The target is a CUB domain-containing protein from Euteleostomi.

Target sequence: MSFFVEYGSSLHCVWLIIAKPESRIHLAFNDFDVEPQFDFLAVKDGGTSYSSPLIGVYDGTQVPQFLISTSNFLYLLFTTDKSHSDVGFQIRYETVKLQSDHCLDPGIPVNGLRHGDDFYVGALVTFGCDPGYTLSDSEALECEPNFQWKKLKCKTIKIM

Starting binder sequence: GRSLTMIIDRDYLDETTVRRNSDGSISVTVGDNEWTIRTNARVDIDREVDDDNVIIEFIFHDEDDDDPGWPLTHRPLR

Here is the predicted structure of the unmutated complex.
């Protein structure tokens, strides 16, 4: 019996990114276009397949602009069945040194105020305005594990 | 330092090629797949084969703390 199946060209390729212990990994997706349903990039937050939390599984062109690890490891698994696709991807990554264990001071709005003086991961700061003014941006920020502030919807964080 | 490690099934050993390109980039070919690593850093490449895998470690020796990192480009060869 001769079944000529091309499954022998299937590839499971791991890319493990290792940064210094004091660093985190910022990964950007450029020109990501892989065969939907046949080619996948799985990204895990950590250094092992088994115990590292999955960030996402990507095919086609549907990728986030950036990912940030919470450790100094990032685990990438590329799988392909070698479809007849001419597309590919580019990933740019860089290490971000932890210069501090907290987010940057977001300041206080002109003609307003800030509630919260804790800038560690998980911290929440909120903003208010003096009478006659409205905020031009989010009323609340939450410090993320990558030490960047995440905007929150106004209806969730109104302290007054 | 920083490093990048590629791990693939040992069955691909005879289909795996690593080359340093004249522009300073490094290309890795596995069957019909090619990855290109572009960096300003000096890179040491260590290749190991164990019972299950081919393991290629790329060790980056950065001379400058503001190195912006490295694009990893995948393209199919066909």
């Amino acid at each position: 019996m001769s079944f000529f199946v091309e499954y022998g060209s299937s590839l499971h390729c791991v890319w493990l990114i290792i940064a210094k212990p004091e660093s985190r990994i910022h990964l950007a997706f450029n020109d990501f276009d892989v065969e939907p349903q046949f080619d996948f990039l799985a990204v895990k937050d950590g250094g092992t397949s088994y115990s590292s939390p999955l960030i996402g599984v990507y095919d086609g062109t549907q990728v986030p602009q950036f990912l940030i690890s919470t450790s100094n490891f990032l685990y990438l698994l590329f799988t392909t069945d070698k479809s007849h696709s001419d597309v590919g991807f580019q990933i740019r990554y860089e290490t971000v040194k932890l210069q501090s264990d907290h987010c940057l001071d977001p300041g206080i709005p002109v003609n307003g105020l800030r509630h919260g003086d804790d800038f560690y991961v998980g911290a929440l700061v909120t903003f208010g305005c003096d009478p006659g003014y409205t905020l031009s941006d989010s009323e609340a920020l939450e410090c993320e594990p990558n030490f960047q502030w995440k905007k929150l919807k106004c209806k969730t964080i109104k302290i007054m | 330092g920083r490093s990048l490690t590629m791990i693939i099934d040992r069955d691909y050993l005879d289909e795996t090629t690593v080359r340093r390109n004249s522009d300073g980039s490094i290309s890795v070919t596995v069957g019909d797949n090619e990855w290109t690593i572009r960096t300003n850093a000096r890179v040491d490449i260590d290749r190991e084969v164990d019972d299950d895998n081919v393991i290629i470690e790329f060790i980056f020796h950065d001379e400058d703390d503001d190195d912006p990192g490295w694009p990893l480009t995948h393209r199919p060869l066909r």

All structures and binding effects described here were inferred by computation, not observed in experiments.

The first design carried R2L/L4V/F60L. In the starting binder, which served as the current lead, Leu4 packed against the target's Trp15 and Ile17, while Arg2 grazed Ile18 and Thr95, and Phe60 grazed Tyr93. The edits seemed to leave predicted complex formation unaffected and were not kept. Leu2 rested on the target's Ala19, Tyr93 and Thr95, Val4 met Trp15 and Tyr93, and Leu60 made no lasting contact. Small hydrophobic gains and losses may have cancelled.

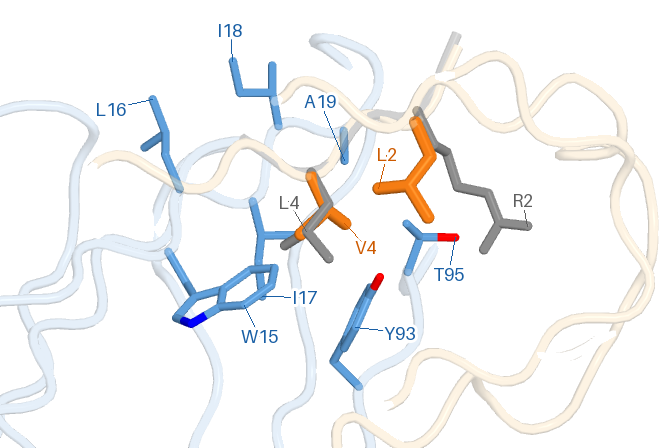
L4V and R2L near the target's Trp15, Ile17, Ala19, Tyr93 and Thr95, with old side chains gray, new ones orange and target residues blue. Only one of the repeated predictions is pictured each time, with dashes for its possible hydrogen bonds; the text follows the consensus of the predictions, so the two can differ.

W35F changed a binder tryptophan that lay against the target's Cys13, Trp15 and Phe78. With this edit, the binder's hold was predicted to loosen greatly. Phe35 touched the target's Leu11, Cys13 and Trp15, but the binder shifted, and its Thr73 and Pro76 lost their packing on Gln90 and Val87. In this setting, the smaller ring may have seated the binder less well.

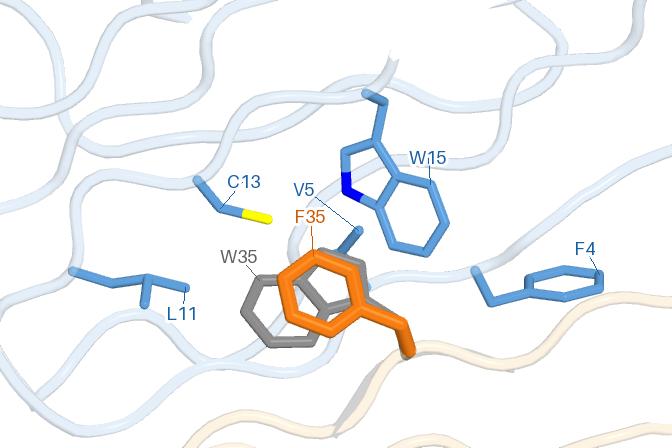
W35F near the target's Leu11, Cys13 and Trp15, with the old binder laid onto the new pose.

L4P/N33Q/L72E replaced the binder's Leu4 and Leu72, both resting on the target's Trp15, and Asn33, which touched Leu11. Leu72 also formed a backbone hydrogen bond with the target's Ile91. This variant performed far worse than the current lead in the predictions. The binder docked differently, with Pro4 on the target's Phe89, Gln33 hydrogen-bonded to Thr95, and Glu72 making no stable contact. Proline disrupts strand pairing and glutamate suits a hydrophobic patch poorly, so either could have contributed.

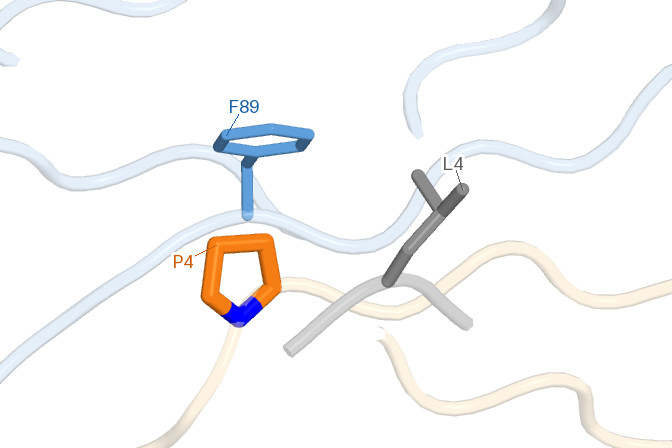
L4P beside the target's Phe89, with the old binder laid onto the new pose.

D65N removed the charge from a binder loop residue that only brushed the target's Lys97. Relative to the current lead, computed complex formation appeared unchanged, and the edit was set aside. The pose shifted and Asn65 had no steady partner, suggesting that this charge contributed little.

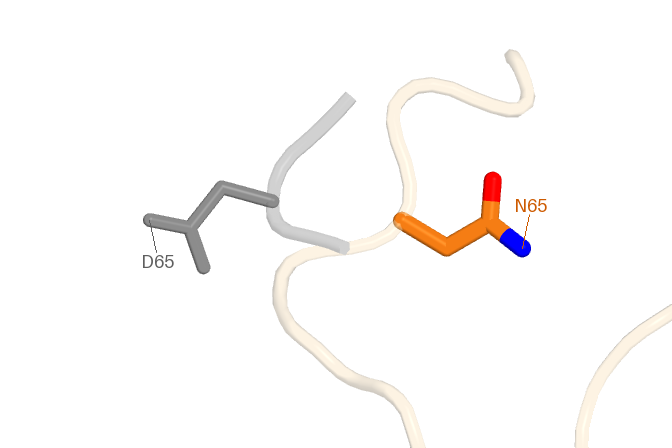
D65N, with the old binder laid onto the new pose and no target residue close enough to be drawn.

P76R altered a proline in the binder's last strand that packed against the target's Asp86 and Val87. With this edit present, the hold was expected to tighten, and the design became the current lead. Arg76 formed a salt bridge with the target's Asp39 and hydrogen bonds to Thr80 and the backbone of Asp81 and Ser83. Arginine's reach, positive charge and hydrogen-bond donors probably suited this acidic, polar site, which proline could not engage in that way.

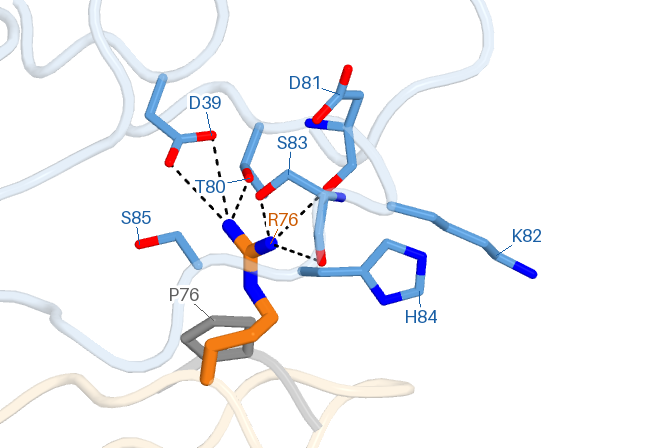
P76R among the target's Asp39, Thr80, Asp81 and Ser83.

W35F/D67S/H74P was built on that lead. There, the binder's Trp35 touched the target's Cys13 and Trp15, Asp67 hydrogen-bonded to Thr95, and His74 packed on Phe78 and Phe89 while pairing with the Phe89 backbone. The variant's predicted performance fell far below the current lead's, and it could not be placed reliably on the target. Proline lacks the amide hydrogen used in strand pairing, making H74P a plausible cause, though W35F had already fared badly alone.

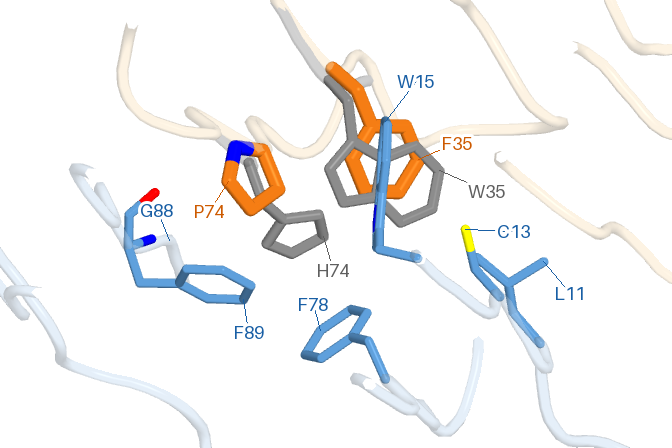
W35F and H74P near the target's Cys13, Trp15, Phe78 and Phe89.

W35F was then tried alone with Arg76 in place, again replacing the indole ring that lay on the target's Cys13 and Trp15. It seemed to disfavor modelled complex formation strongly. Phe35 kept both partners and reached the target's Phe78, while the binder's Asp67 lost its hydrogen bond to Thr95. These modest changes did not explain so large a drop.

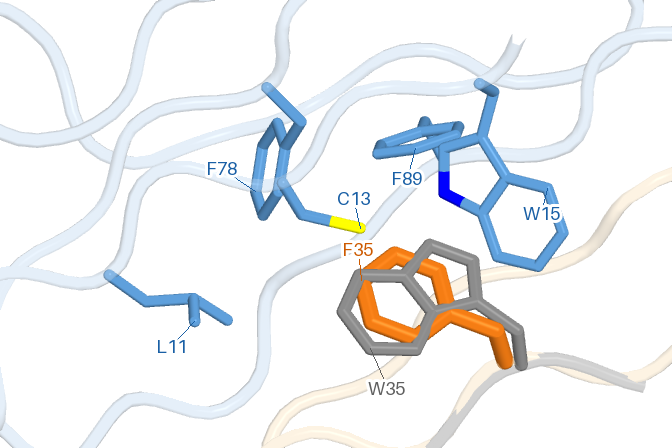
W35F beside the target's Cys13, Trp15 and Phe78.

I7A/F58H/R76K changed the binder's Ile7, which packed and backbone-paired with the target's Val14; Phe58, which touched Trp15; and Arg76, with its polar network around Asp39. With these edits, the predicted hold slackened sharply, and no trustworthy pose emerged. Alanine and histidine offer less hydrophobic surface than the residues they replaced, and lysine cannot spread hydrogen bonds as arginine does. Any of these losses may have mattered.

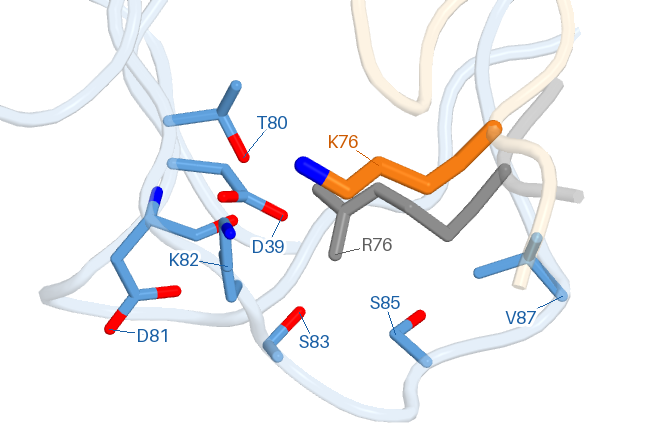
R76K near the target's Asp39, Thr80, Asp81 and Ser83, with the variant laid onto the earlier design's pose.

W70F shrank a binder residue that met the target's Tyr93 through both packing and backbone hydrogen bonding. The variant was computed to perform on par with the current lead, which stayed in place. Phe70 preserved both interactions, with only minor adjustments elsewhere, so a smaller aromatic ring apparently sufficed.

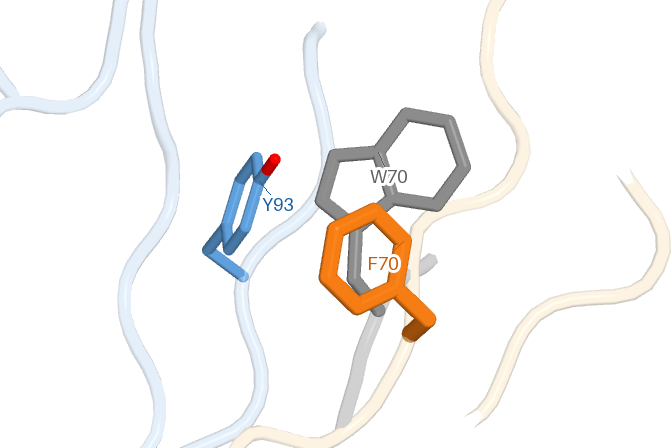
W70F against the target's Tyr93.

Y12M replaced a binder loop tyrosine that packed on the target's Leu11 and hydrogen-bonded to its backbone. The edit appeared to have little effect on predicted complex formation and was not adopted. Met12 retained the packing without the hydrogen bond, which suggested that the bond was dispensable.

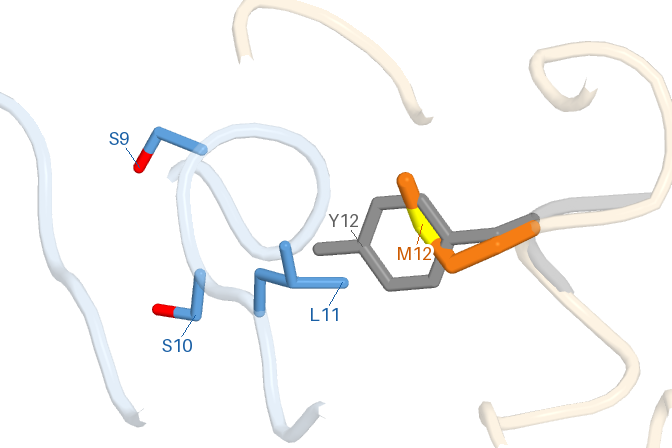
Y12M near the target's Ser9, Ser10 and Leu11.

S3R/Y12I/L72S changed that same tyrosine, along with the binder's Ser3, backbone-paired with the target's Ile18, and Leu72, which packed on Trp15 and Ile91. Given these edits, the hold was expected to weaken greatly. The binder took another pose, in which Arg3 skimmed the target's Val87 and neither Ile12 nor Ser72 kept a steady contact. Losing leucine's hydrophobic bulk was one possible cause, but it was not tested separately.

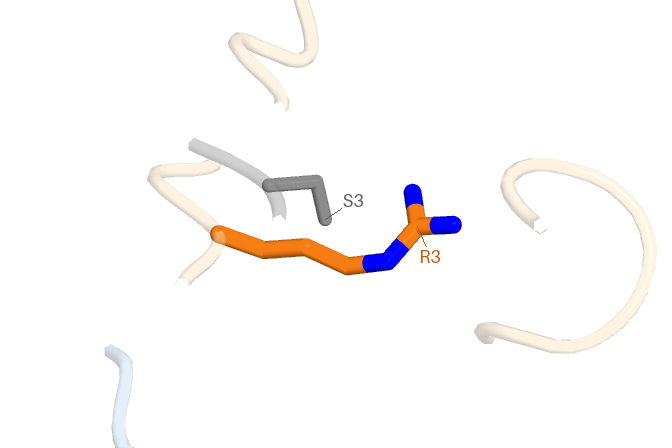
S3R, with the old binder laid onto the new pose and no target residue near enough to be drawn.

M6D/P68S/P71R replaced the binder's Met6, which lay on the target's Cys13 and Trp15, and two prolines that made only glancing contact, Pro68 with Tyr93 and Glu94, and Pro71 with Ile91 and Arg92. The variant did far worse than the current lead in the modelling, and its position on the target was uncertain. Burying aspartate against a nonpolar patch would be costly, although the proline edits could also have altered the binder's shape.

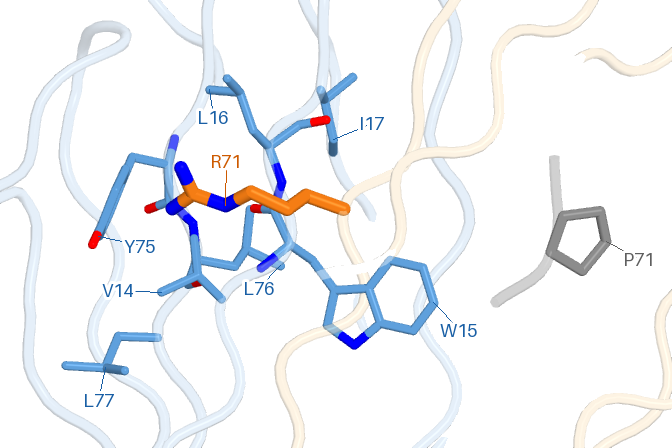
P71R with the target's Val14 to Ile17 and Tyr75 to Leu77, the variant laid onto the earlier design's pose.

V30H/D66P/D67Q altered the binder's Val30, which touched the target's Leu11; Asp66, salt-bridged to Lys97; and Asp67, hydrogen-bonded to Thr95. Together the edits were predicted to disfavor complex formation heavily. His30 scarcely reached Leu11, both new loop residues lost steady contact, and the binder's Trp70 no longer paired with the target's Tyr93 backbone. Removing the acidic contacts and stiffening the loop may have unsettled the adjoining strand.

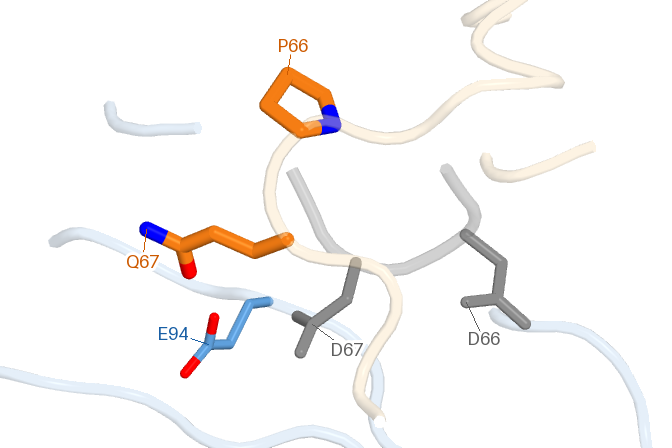
D66P and D67Q near the target's Glu94, with the old binder laid onto the new pose.

R2K/L4F/L72I changed the binder's Arg2, which brushed the target's Ile18, Ala19 and Lys20, and the two leucines on Trp15, Leu4 and Leu72. With these present, the computed hold loosened severely. Lys2 touched the target's Thr95, and Phe4 packed on Trp15, Ile17 and Tyr93, but Ile72 kept only its backbone bond to Ile91. The binder's Phe58 also left Trp15. Hydrophobicity alone was apparently not enough, as a bulkier ring and a differently branched chain may have spoiled the fit around that tryptophan.

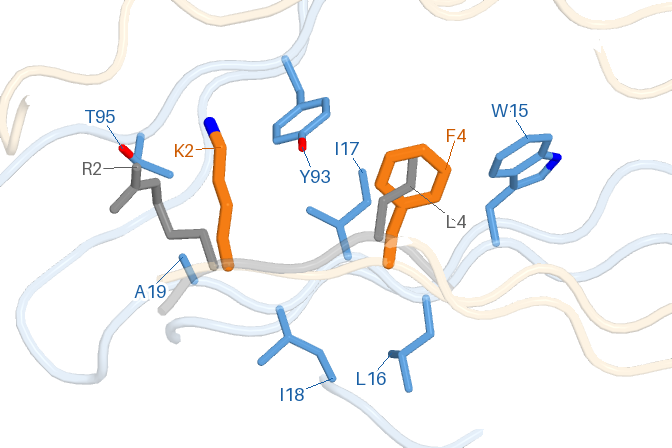
L4F and R2K near the target's Trp15, Ile17, Tyr93 and Thr95.

R2K/W35F/P71T combined edits at the binder's lightly engaged Arg2, at Trp35 on the target's Cys13 and Trp15, and at Pro71, which grazed Ile91 and Arg92. This variant was predicted to outperform the current lead and replaced it, carrying P76R forward. Lys2 paired with the target's Ile18 backbone and packed on Ala19, Phe35 spanned Leu11, Cys13, Trp15 and Phe78, and Thr71 rested on Arg92. The binder's Asp67 gained a hydrogen bond to Tyr93 and Trp70 reached Ile17, though some packing was lost elsewhere.

Threonine suits a strand better than proline and may have helped the binder settle so that the smaller ring fitted. No single edit could be credited, however. W35F had twice fared badly alone, R2K had appeared in a much poorer design, and P71T was never isolated.

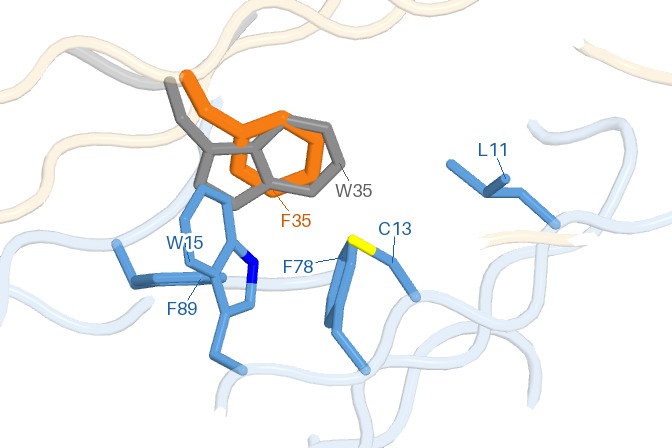
W35F among the target's Leu11, Cys13, Trp15, Phe78 and Phe89.

R78E reversed the charge of the binder's terminal residue, which had no stable contact with the target. Against the new lead, predicted complex formation seemed unaffected, and the edit was not retained. Glu78 was equally unengaged, probably because this end lay outside the working interface.

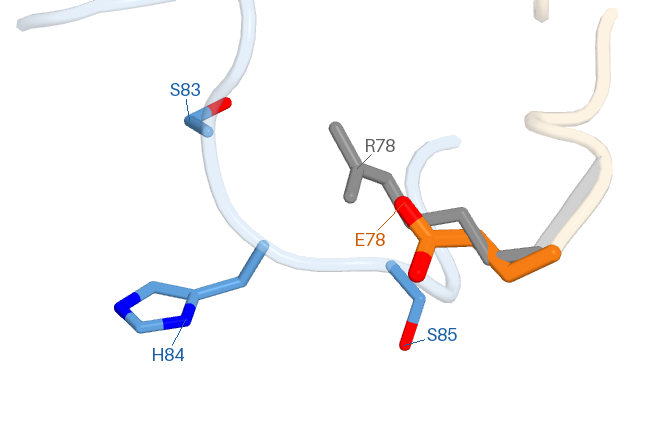
R78E near the target's Ser83, His84 and Ser85.

L4A/I7V/F58K replaced the binder's Leu4 and Phe58, both on the target's Trp15, and Ile7 on Val14. With these edits, the hold was expected to become much looser. Ala4 made only faint contacts, Val7 kept its backbone bond but lost its packing, and Lys58 found no steady partner. The binder's Lys2 also came away from the target's Ile18 and Ala19. Stripping hydrophobic cover from Trp15 and Val14 was the likely cost.

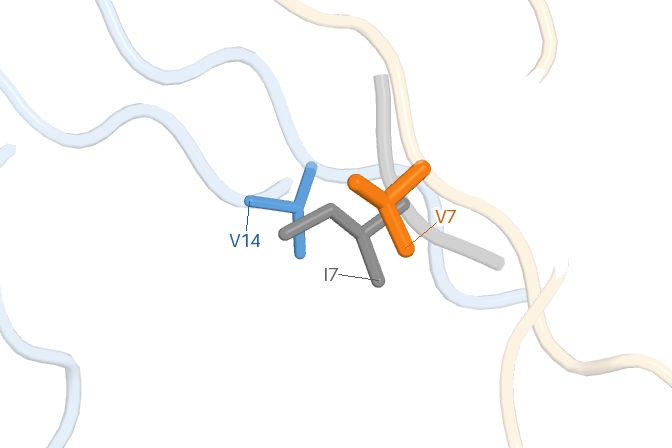
I7V beside the target's Val14.

H74I replaced the binder histidine that packed on the target's Phe78 and Phe89 and paired with the Phe89 backbone. The variant performed worse than the current lead in the predictions and was dropped. Ile74 kept the same partners, and a little packing was gained elsewhere, so the contacts did not account for the decline. A flat ring may simply have fitted those phenylalanines better.

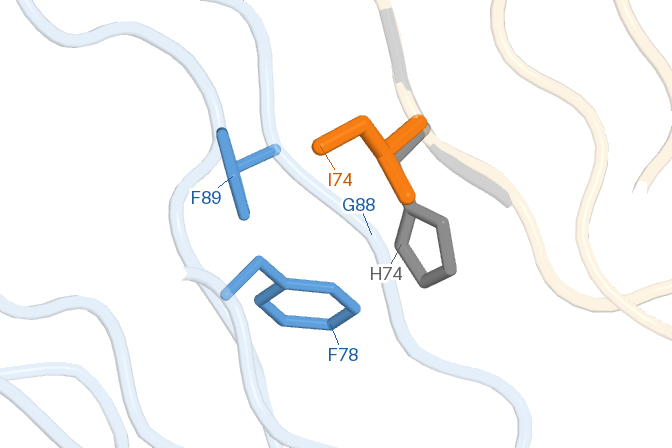
H74I beside the target's Phe78, Gly88 and Phe89.

The best design overall was R2K/W35F/P71T/P76R. It was predicted to bind far better than the starting binder, with a confidently modelled interface.

Final binder sequence: GKSLTMIIDRDYLDETTVRRNSDGSISVTVGDNEFTIRTNARVDIDREVDDDNVIIEFIFHDEDDDDPGWTLTHRRLR

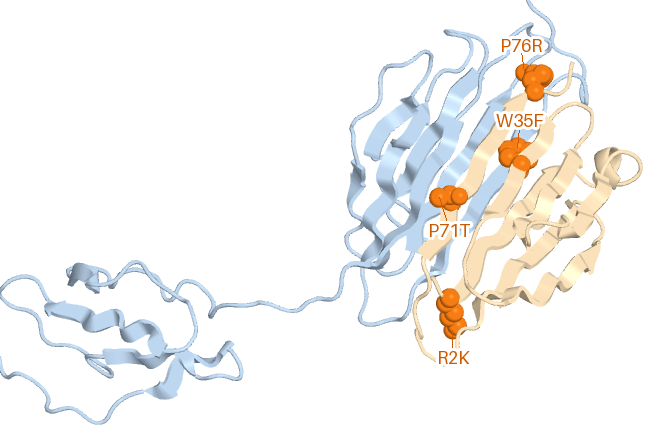
The whole final complex, with the target pale blue, the binder pale orange and side chains that differ from the start as orange spheres.

For this target, the predictions favor a binder that pairs backbone to backbone along two edges. Binder positions 2 to 7 ran along the target's Val14, Leu16 and Ile18, and positions 70 to 74 along Phe89, Ile91 and Tyr93. Between them, the target's Trp15 and nearby Cys13 called for well-fitted nonpolar side chains: Leu4, Met6, Phe58, Leu72 and an aromatic at 35, where phenylalanine was favored only alongside Lys2 and Thr71. Ile7 covered the target's Val14, either tryptophan or phenylalanine at 70 served on Tyr93, and either tyrosine or methionine at 12 served on Leu11. Histidine was preferred to isoleucine at 74.

At the rim, the predictions favor Arg76 reaching the target's Asp39 and Thr80, the clearest gain from a single edit. They also support keeping the binder's Asp66 and Asp67, which ended up near the target's Lys20, Tyr93 and Thr95, while positions 65 and 78 tolerated the charge changes tried. They argue against charged or tiny residues around Trp15 and against new prolines at backbone-paired positions or just beside them, although those warnings came from combined edits.